# Designing a minibinder for a Sphingomonas DUF3833 protein

The target is a DUF3833 domain-containing protein from Sphingomonas.

Target sequence: MAFVLRYRFMLGERALLCLPLVALIGAAPAQPTLDPLRFFEGRTVSQSTVKIMLKKPYSARSIGQGRIESDGSLTLVQQVLDEGQPAKQRRWRVRRADADSFTAVMTEAVGPVAIDRVGPAYRFRFKMKDGLNVEQWMKPLPGLKAAEMSAKIKKMGVTVAKSEGTIRKIG

Starting binder: SKKERLKKLKDEADEYKDFIDEIIKAAKKADLSDPEDIKEVKEFLKTLKSKRQQIIDEYEKVKDDDDDD

Predicted complex (target, then binder):
Amino acid sequence: MAFVLRYRFMLGERALLCLPLVALIGAAPAQPTLDPLRFFEGRTVSQSTVKIMLKKPYSARSIGQGRIESDGSLTLVQQVLDEGQPAKQRRWRVRRADADSFTAVMTEAVGPVAIDRVGPAYRFRFKMKDGLNVEQWMKPLPGLKAAEMSAKIKKMGVTVAKSEGTIRKIG
Amino acid sequence: SKKERLKKLKDEADEYKDFIDEIIKAAKKADLSDPEDIKEVKEFLKTLKSKRQQIIDEYEKVKDDDDDD
């Protein structure tokens, strides 16, 4: 959102408002995986470090609440708590497209979010305003109550921001 | 058409130029004194300039193509 107006504020403090949480990182070998609809149902919390080009790294957190709707889709609402920023709300609607893929709409996304299983991990790909392309990875950890996540935001083929962190299921 | 393709290539090169200019402006504002920050910006600009040059080279190739519409 703010990135639209403020990539002059440098590649957007707002692009950094996160790639929360929606990354699913595949488990170690032989671990079963938990698809995004099941993982995000209920309560989740995340903690990440975000690095924007030309800015100091900062801490980002989120608290999510997900509900499976009667049509089988997921509605997920996240409170995004970035160091030094007002709290923000991020909303998702995630639908299964086939056994290994999903599509979603999300507050900051321009157009759909594509979610694909790649081996043990899930890859989220979407665009944000001002030519930003996001690739986010989510790898479930053993026990399937947490996942490692990482993201890169590119503009014109160059990484302008990245994040690394974890997300945990707490309810 | 050739005319449309040339316009698209020119517009793309201009977008890269605008982004390069923006980074240079931001780097001046950020007061880069840390060698690692300076190295990061230099590599970033080198990559963007190379990508822009590839677009310019393609533009010139298309412009010189005798298969005009």

All structures and binding changes here are computed predictions, with nothing measured in the lab.

1. What verdict does L32Y/F44H/L48W get for binding the target? Neutral: predicted binding is flat. In the binder's loop, Tyr32 keeps leucine's contact with target Leu54 and adds Lys55 and Lys56. On helix 2, His44 hydrogen-bonds to the backbone of target Thr159 but loses phenylalanine's contact with Met53. Trp48 spreads beyond target Val158 to Met53, Met156 and Val160. The pose shifts, yet the extra contacts bring no net gain, so the starting design remains the parent sequence, the best so far.

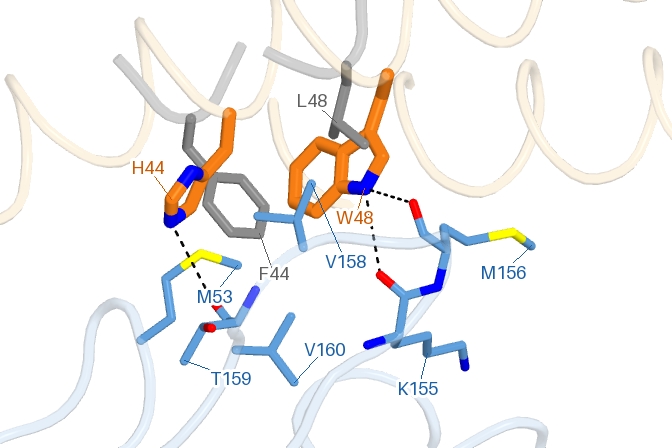
L48W and F44H near target Met53, Met156, Val158 and Thr159, with old side chains gray, new ones orange and target residues blue. In every panel, a dashed line is a polar contact in that particular model; the text goes by what most predictions agree on, which may be fewer bonds.

2. Is F19T/F44Y/K51M a gain-of-affinity change? No, predicted affinity falls sharply. In the parent, Phe19 on helix 1 lies against target Lys155 and Met156, Phe44 against Met53 and Val158, and the binder's Lys51 against Gly157. The candidate has no reliable pose, so its contacts are unknown and no single swap can be blamed.

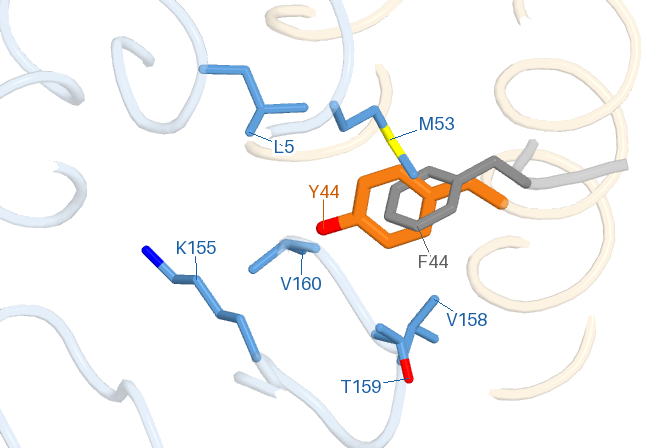
F44Y beside target Met53, Val158 and Thr159.

3. What does E22M do to the strength of the complex? Nothing notable, in the model. Glu22 on helix 1 rests against target Tyr7, which methionine only grazes. The pose shifts and binder Thr47 meets target Val158, perhaps offsetting the loss. The swap is not kept.

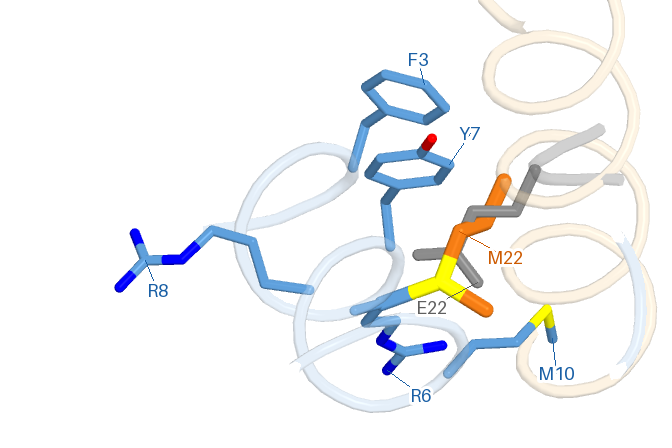
E22M near target Arg6, Tyr7 and Arg8.

4. What happens to affinity with E15D/F19L/E40M/F44L? It is predicted to drop. Binder Glu15 had touched target Met156, while Glu40 on helix 2 had no stable partner. Both phenylalanines become leucines, which remain hydrophobic but offer less surface to the target's methionines. That may matter, but the model cannot settle on a pose to show it.

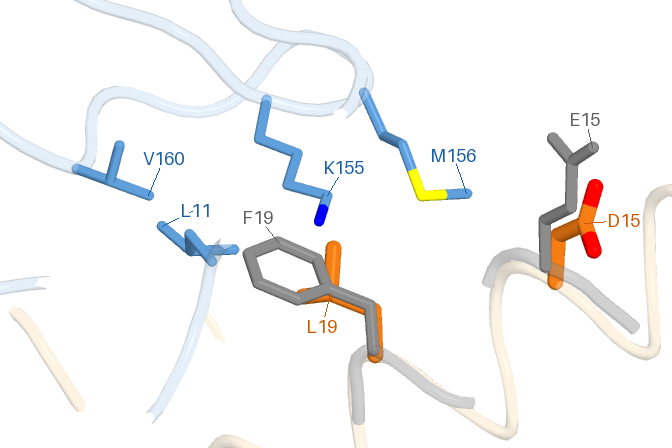
F19L and E15D near target Lys155, Met156 and Val160.

5. Does binding drop with Y16L/A27P/L48F/K51R? Yes, predicted binding drops. The swaps alter binder Tyr16 against target Met156, Leu48 against Val158 and the binder's Lys51 against Gly157. Proline also replaces Ala27, at the fringe of target Leu54, and could distort helix 1 because it lacks a backbone NH. With no dependable pose, the cause stays open.

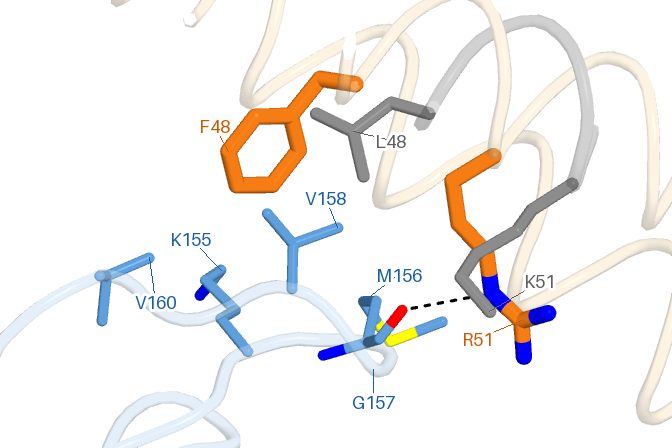
L48F and K51R near target Met156, Gly157 and Val158.

6. How does E15Y/F19I/A27V rate for binding? Very unfavourable: predicted binding goes far down. All three swaps sit on helix 1, where Glu15 and Phe19 share target Met156 and Ala27 skims Leu54. No convincing pose emerges. Every candidate lacking Phe19 has lost ground so far, which suggests its ring matters, though other swaps always accompany the change.

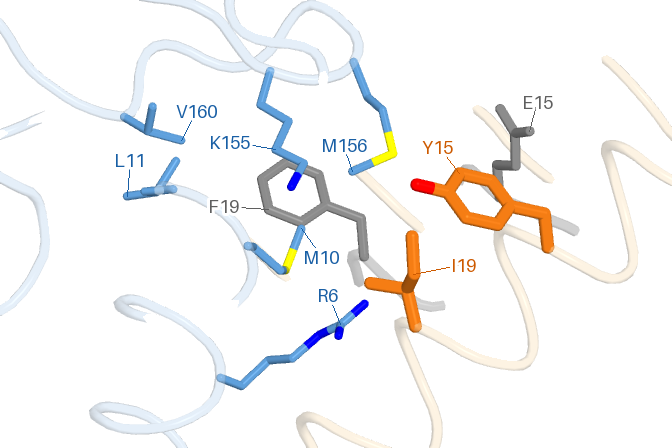
F19I and E15Y near target Lys155, Met156 and Val160.

7. Is F44Y a gain-of-affinity swap? Yes, predicted affinity improves greatly. Tyrosine keeps the ring against target Met53 and Val158 and adds a hydrogen bond to the backbone of Thr159, in a target strand. As the pose adjusts, binder Phe19 reaches Val158, Ala27 meets Leu54, and Asp37 forms a salt bridge with the target's Lys51.

His44 made a similar hydrogen bond in candidate 1 but lost Met53, so the benefit probably lies in combining the bond with full packing. Candidate 2's loss now points to F19T, K51M or their combination with this swap. The F44Y design becomes the parent sequence.

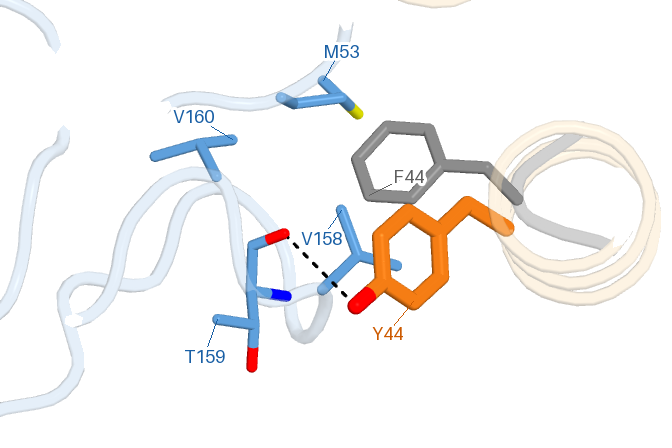
F44Y beside target Met53, Val158, Thr159 and Val160.

8. What does S50T do to the strength of the complex? Nothing of note is predicted. Neither serine nor threonine at this helix 2 position stays in contact with the target, so the added methyl group has nothing there to engage. The parent stands.

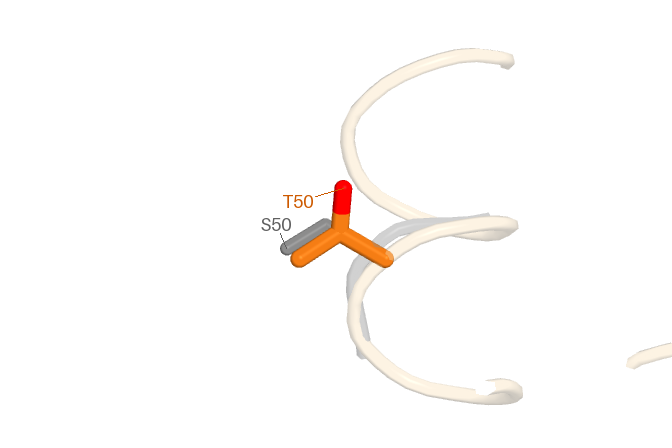
S50T, with no target residue close enough to draw.

9. Where does E15G/I23V/A30L take affinity for the target? Up, according to the prediction. Along helix 1, Gly15 only brushes target Met156, as glutamate did, and Val23 keeps isoleucine's contact with Met53. Leu30 reaches the exposed loop residue Leu54, which alanine hardly touched, making a natural hydrophobic pairing.

The binder also resettles. Its Tyr16 hydrogen-bonds to the backbone of target Met156, Phe19 gains Met53, and Glu40 takes over from Asp37 in pairing with the target's Lys51. Ala27 loses its packing on Leu54, and Tyr44 its packing on Thr159, though that hydrogen bond survives. The credit cannot be divided, and all three swaps enter the parent sequence.

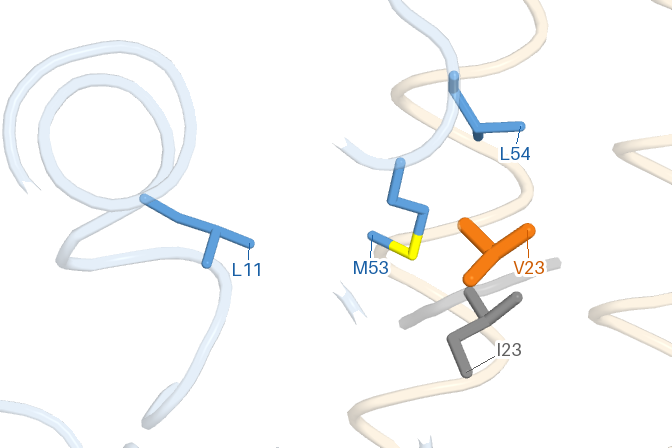
I23V near target Leu11, Met53 and Leu54.

10. Does binding drop with A26L? No, it holds steady in the model. Leucine on helix 1 makes proper contact with target Leu54, which alanine only skirts. Binder Leu30 already covers that residue, so more packing may add little here. The parent keeps its alanine.

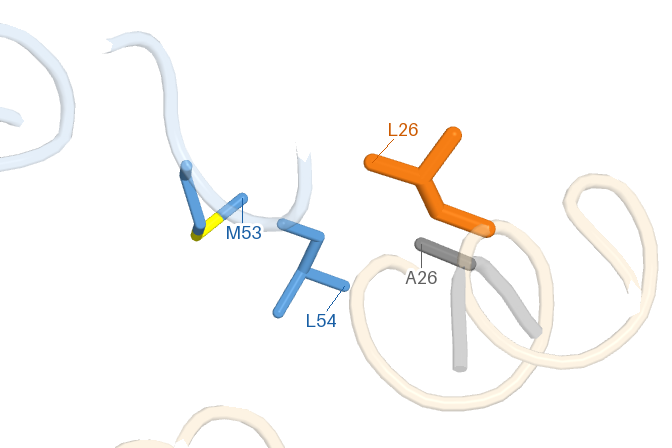
A26L beside target Met53 and Leu54.

11. What is the verdict on Y16M/D18E/F19R/Y44S? Strongly unfavourable: predicted binding plunges. Binder Asp18 has no regular partner, but the other swaps remove the aromatics that hydrogen-bond to target Met156 and Thr159 and cover the patch around Met53, Val158 and Val160. Charged arginine and small serine seem poor substitutes on such a greasy surface, although there is no trustworthy pose to confirm this.

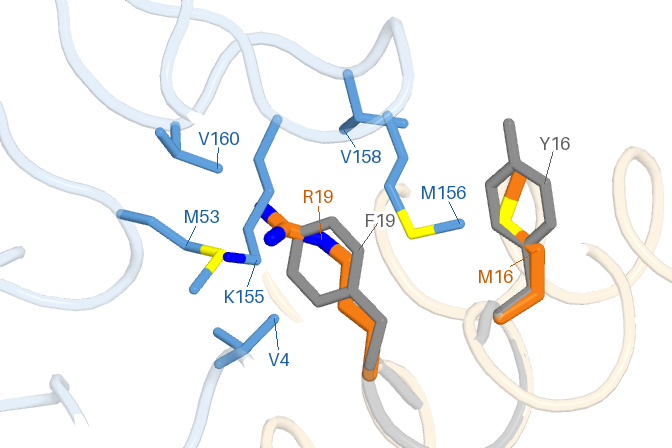
F19R and Y16M laid onto the parent's pose, near target Met53, Lys155, Met156 and Val158.

12. Is D66E a gain-of-affinity swap? No, predicted affinity is unchanged. The residue lies in the binder's acidic tail, keeps its charge, and has no lasting target contact in either form. The swap is dropped.

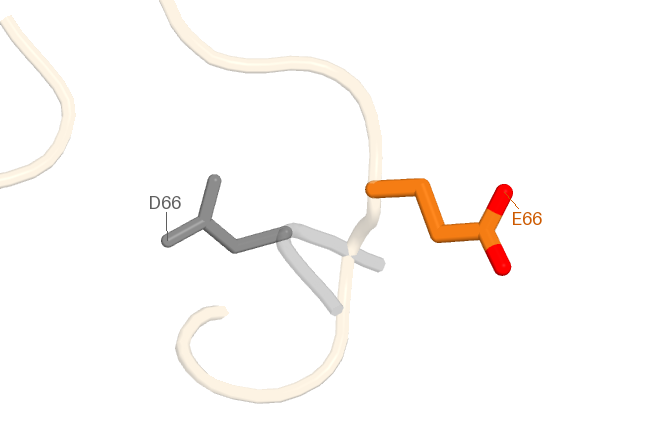
D66E, with no target residue near enough to show.

13. What does E40V do to the strength of the complex? It weakens the modelled complex severely. Glu40 on helix 2 forms a salt bridge with the target's Lys51, hydrogen-bonds to the backbone of Leu54 and leans on that residue. Valine, short and nonpolar, does none of this.

The pose moves too. Binder Tyr16 loses its hydrogen bond, and Phe19 and Val23 leave target Met53, while Tyr44 and Thr47 pick up packing on Thr159 and Val158. Since this is a lone swap, it is good evidence that the glutamate helps hold the wider interface in place.

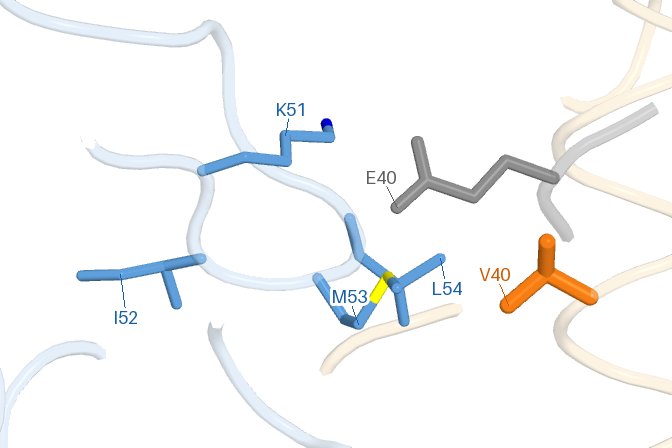
E40V near target Lys51, Ile52, Met53 and Leu54.

14. What does E12N/D18N/F19M/L30F do to affinity? It lowers predicted affinity steeply. The asparagines on helix 1 change little, with position 12 still grazing target Met156 and position 18 still free. Met19 keeps target Lys155 and Met156 but gives up Met53, Val158 and Val160, and Phe30 only skims Leu54 and Lys55. Both replacements are hydrophobic, so the likely problem is shape: neither fits the surface as its predecessor did.

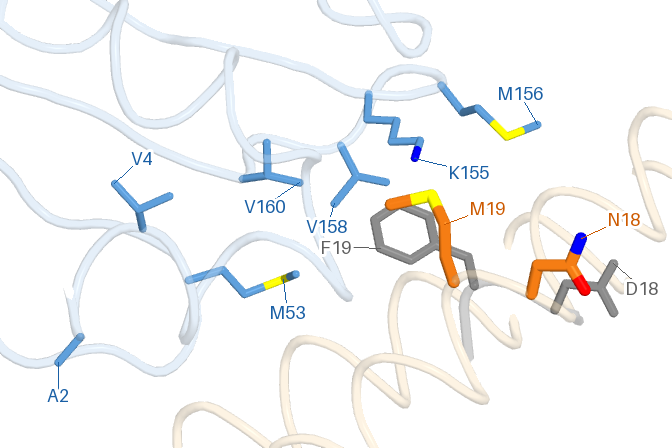
F19M and D18N near target Met53, Lys155, Met156, Val158 and Val160.

15. Does binding drop with E4A/A26L/E36D/V41L? No, predicted binding climbs. Binder positions 4 and 36 stay clear of the target. Leu26 on helix 1 and Leu41 on helix 2 both settle against target Leu54, which the smaller residues scarcely reached. In the shifted pose, binder Leu30 adds target Lys55 and Phe19 loses Met53.

A26L alone was neutral, so the gain may come from Leu41 or from enclosing Leu54 between both helices, though the two other swaps cannot be excluded. All four join the parent sequence.

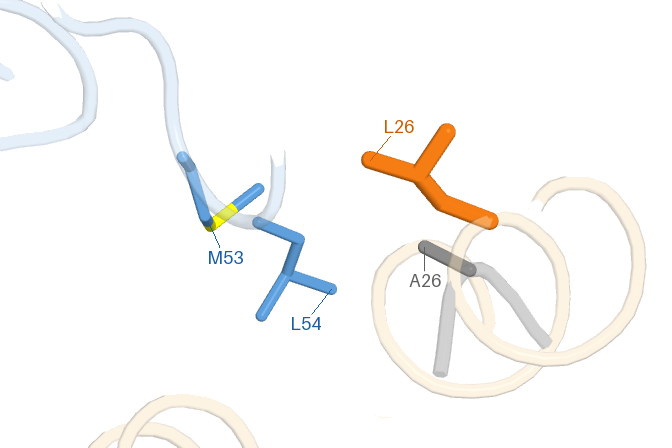
A26L next to target Met53 and Leu54.

16. What verdict does V23I/L30Y/Y44N/T47G earn? Very unfavourable: computed binding falls a long way. Ile23 and Tyr30 preserve their predecessors' contacts with the target's Met53 to Lys55 loop. Asn44 keeps only target Val158, losing Met53 and the Thr159 hydrogen bond, and Gly47 gives up a faint touch on Val158.

As the pose shifts, binder Asp37 pairs with the target's Lys51, but Tyr16's hydrogen bond, Leu26's packing and a salt bridge from Glu22 to target Lys155 disappear. Losing Tyr44 is the leading suspect, though the swap is not isolated.

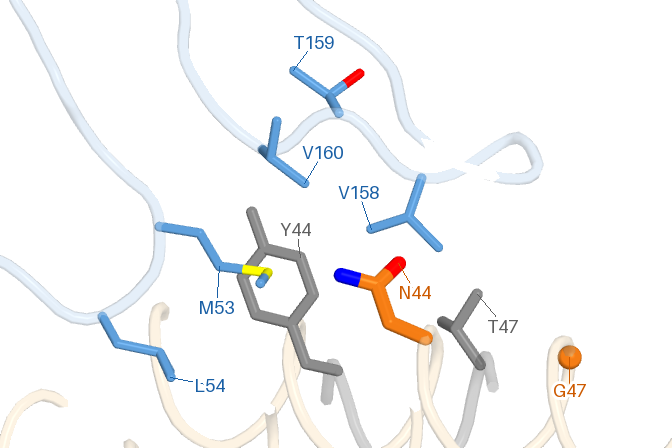
Y44N and T47G near target Met53, Val158 and Thr159.

17. Is Y16W/V23A/L48Y/K51D a gain-of-affinity change? No, it cuts predicted affinity drastically. The swaps replace the binder's hydrogen-bonding partner for target Met156, shrink the side chain on Met53, and alter both Leu48 and the binder's Lys51, which rest on Val158. The model cannot place this candidate reliably, so the effects cannot be separated.

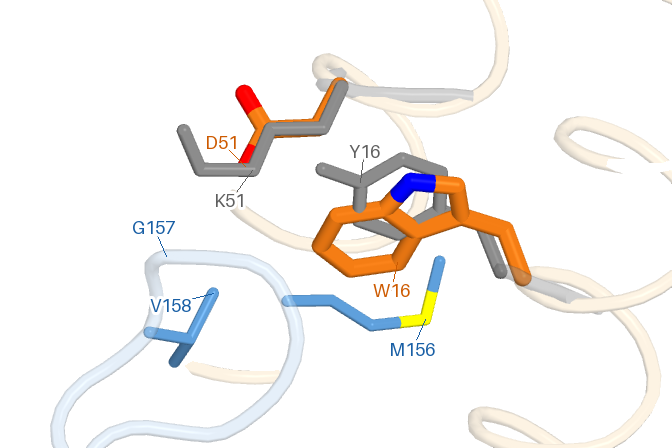
Y16W and K51D laid onto the parent's pose, near target Met156, Gly157 and Val158.

18. What does V23Y/E40K/Y44V do to the strength of the complex? It is predicted to weaken it greatly. Binder Lys40 would bring a positive charge toward the target's Lys51, Val44 has no side-chain group to bond with Thr159, and Tyr23 might crowd Met53. These are inferences from the parent, since no credible pose is found.

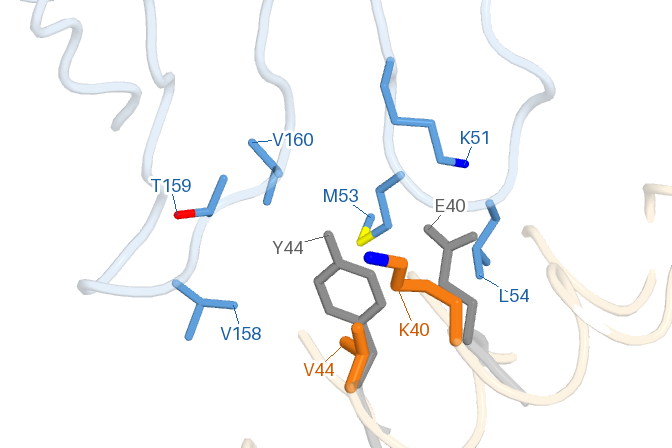
Y44V and E40K laid onto the parent's pose, near target Lys51, Met53, Leu54 and Thr159.

19. What does K51F do to affinity for the target? It lowers it sharply in the prediction, leaving no reliable pose. The binder's Lys51 on helix 2 lies against target Val158, so a hydrophobic replacement might seem reasonable, and that contact alone does not explain the loss. Methionine, arginine and aspartate here also appeared in losing candidates, but only this one tests the position alone.

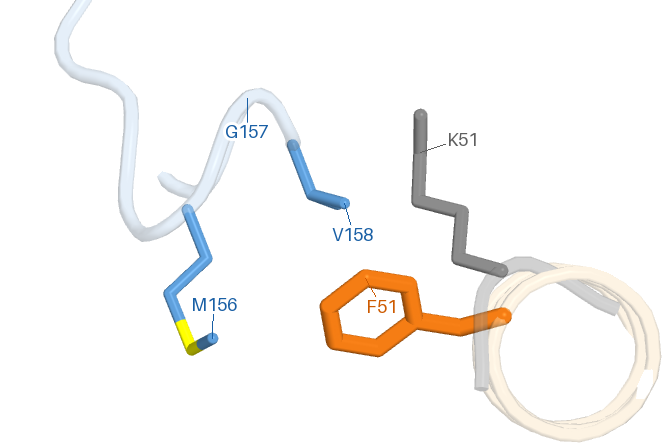
K51F laid onto the parent's pose, near target Met156, Gly157 and Val158.

The best design overall is candidate 15, which carries E4A/E15G/I23V/A26L/A30L/E36D/V41L/F44Y. It is predicted to bind far better than the starting design, and its interface is modelled with confidence.

Final binder: SKKARLKKLKDEADGYKDFIDEVIKLAKKLDLSDPDDIKELKEYLKTLKSKRQQIIDEYEKVKDDDDDD

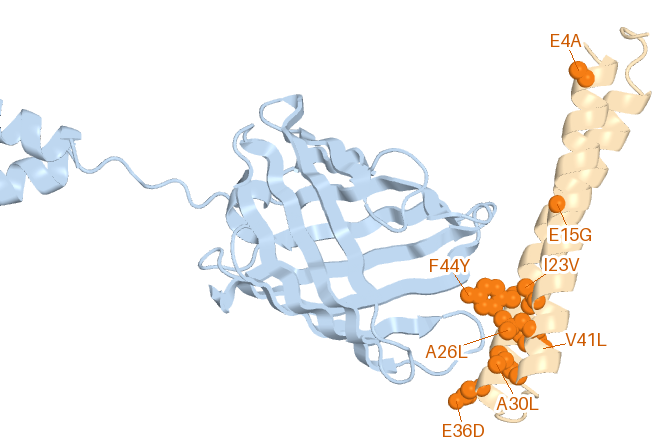
The final complex, with the target pale blue, the binder pale orange and side chains that differ from the start as orange spheres.

So what does this target want from a binder? The predictions favor hydrophobic cover for two stretches, Met53 to Lys56 and Lys155 to Val160, secured by backbone hydrogen bonds. The clearest preference is for tyrosine at binder position 44, packing on target Met53 and Val158 while bonding to Thr159. Binder Phe19 spans target Lys155, Met156, Val158 and Val160, and Tyr16 bonds to Met156. Aliphatic side chains supply the rest, with leucines at binder positions 26, 30, 32 and 41 around target Leu54, Val23 on Met53 and Leu48 on Val158.

The modelled interface also pairs acidic residues with the target's lysines. Binder Glu40, which meets target Lys51 and the Leu54 backbone, has the strongest support. Glu22 pairs with target Lys155, and Asp34 and Asp37 with Lys56.

The predictions argue against removing Glu40's carboxylate or replacing the binder's Lys51, especially with phenylalanine. Candidates that replace Tyr16, Phe19 or Tyr44 also fare badly, though always alongside other swaps. Conservative changes away from the interface make no predicted difference, and extra contacts alone do not guarantee a gain.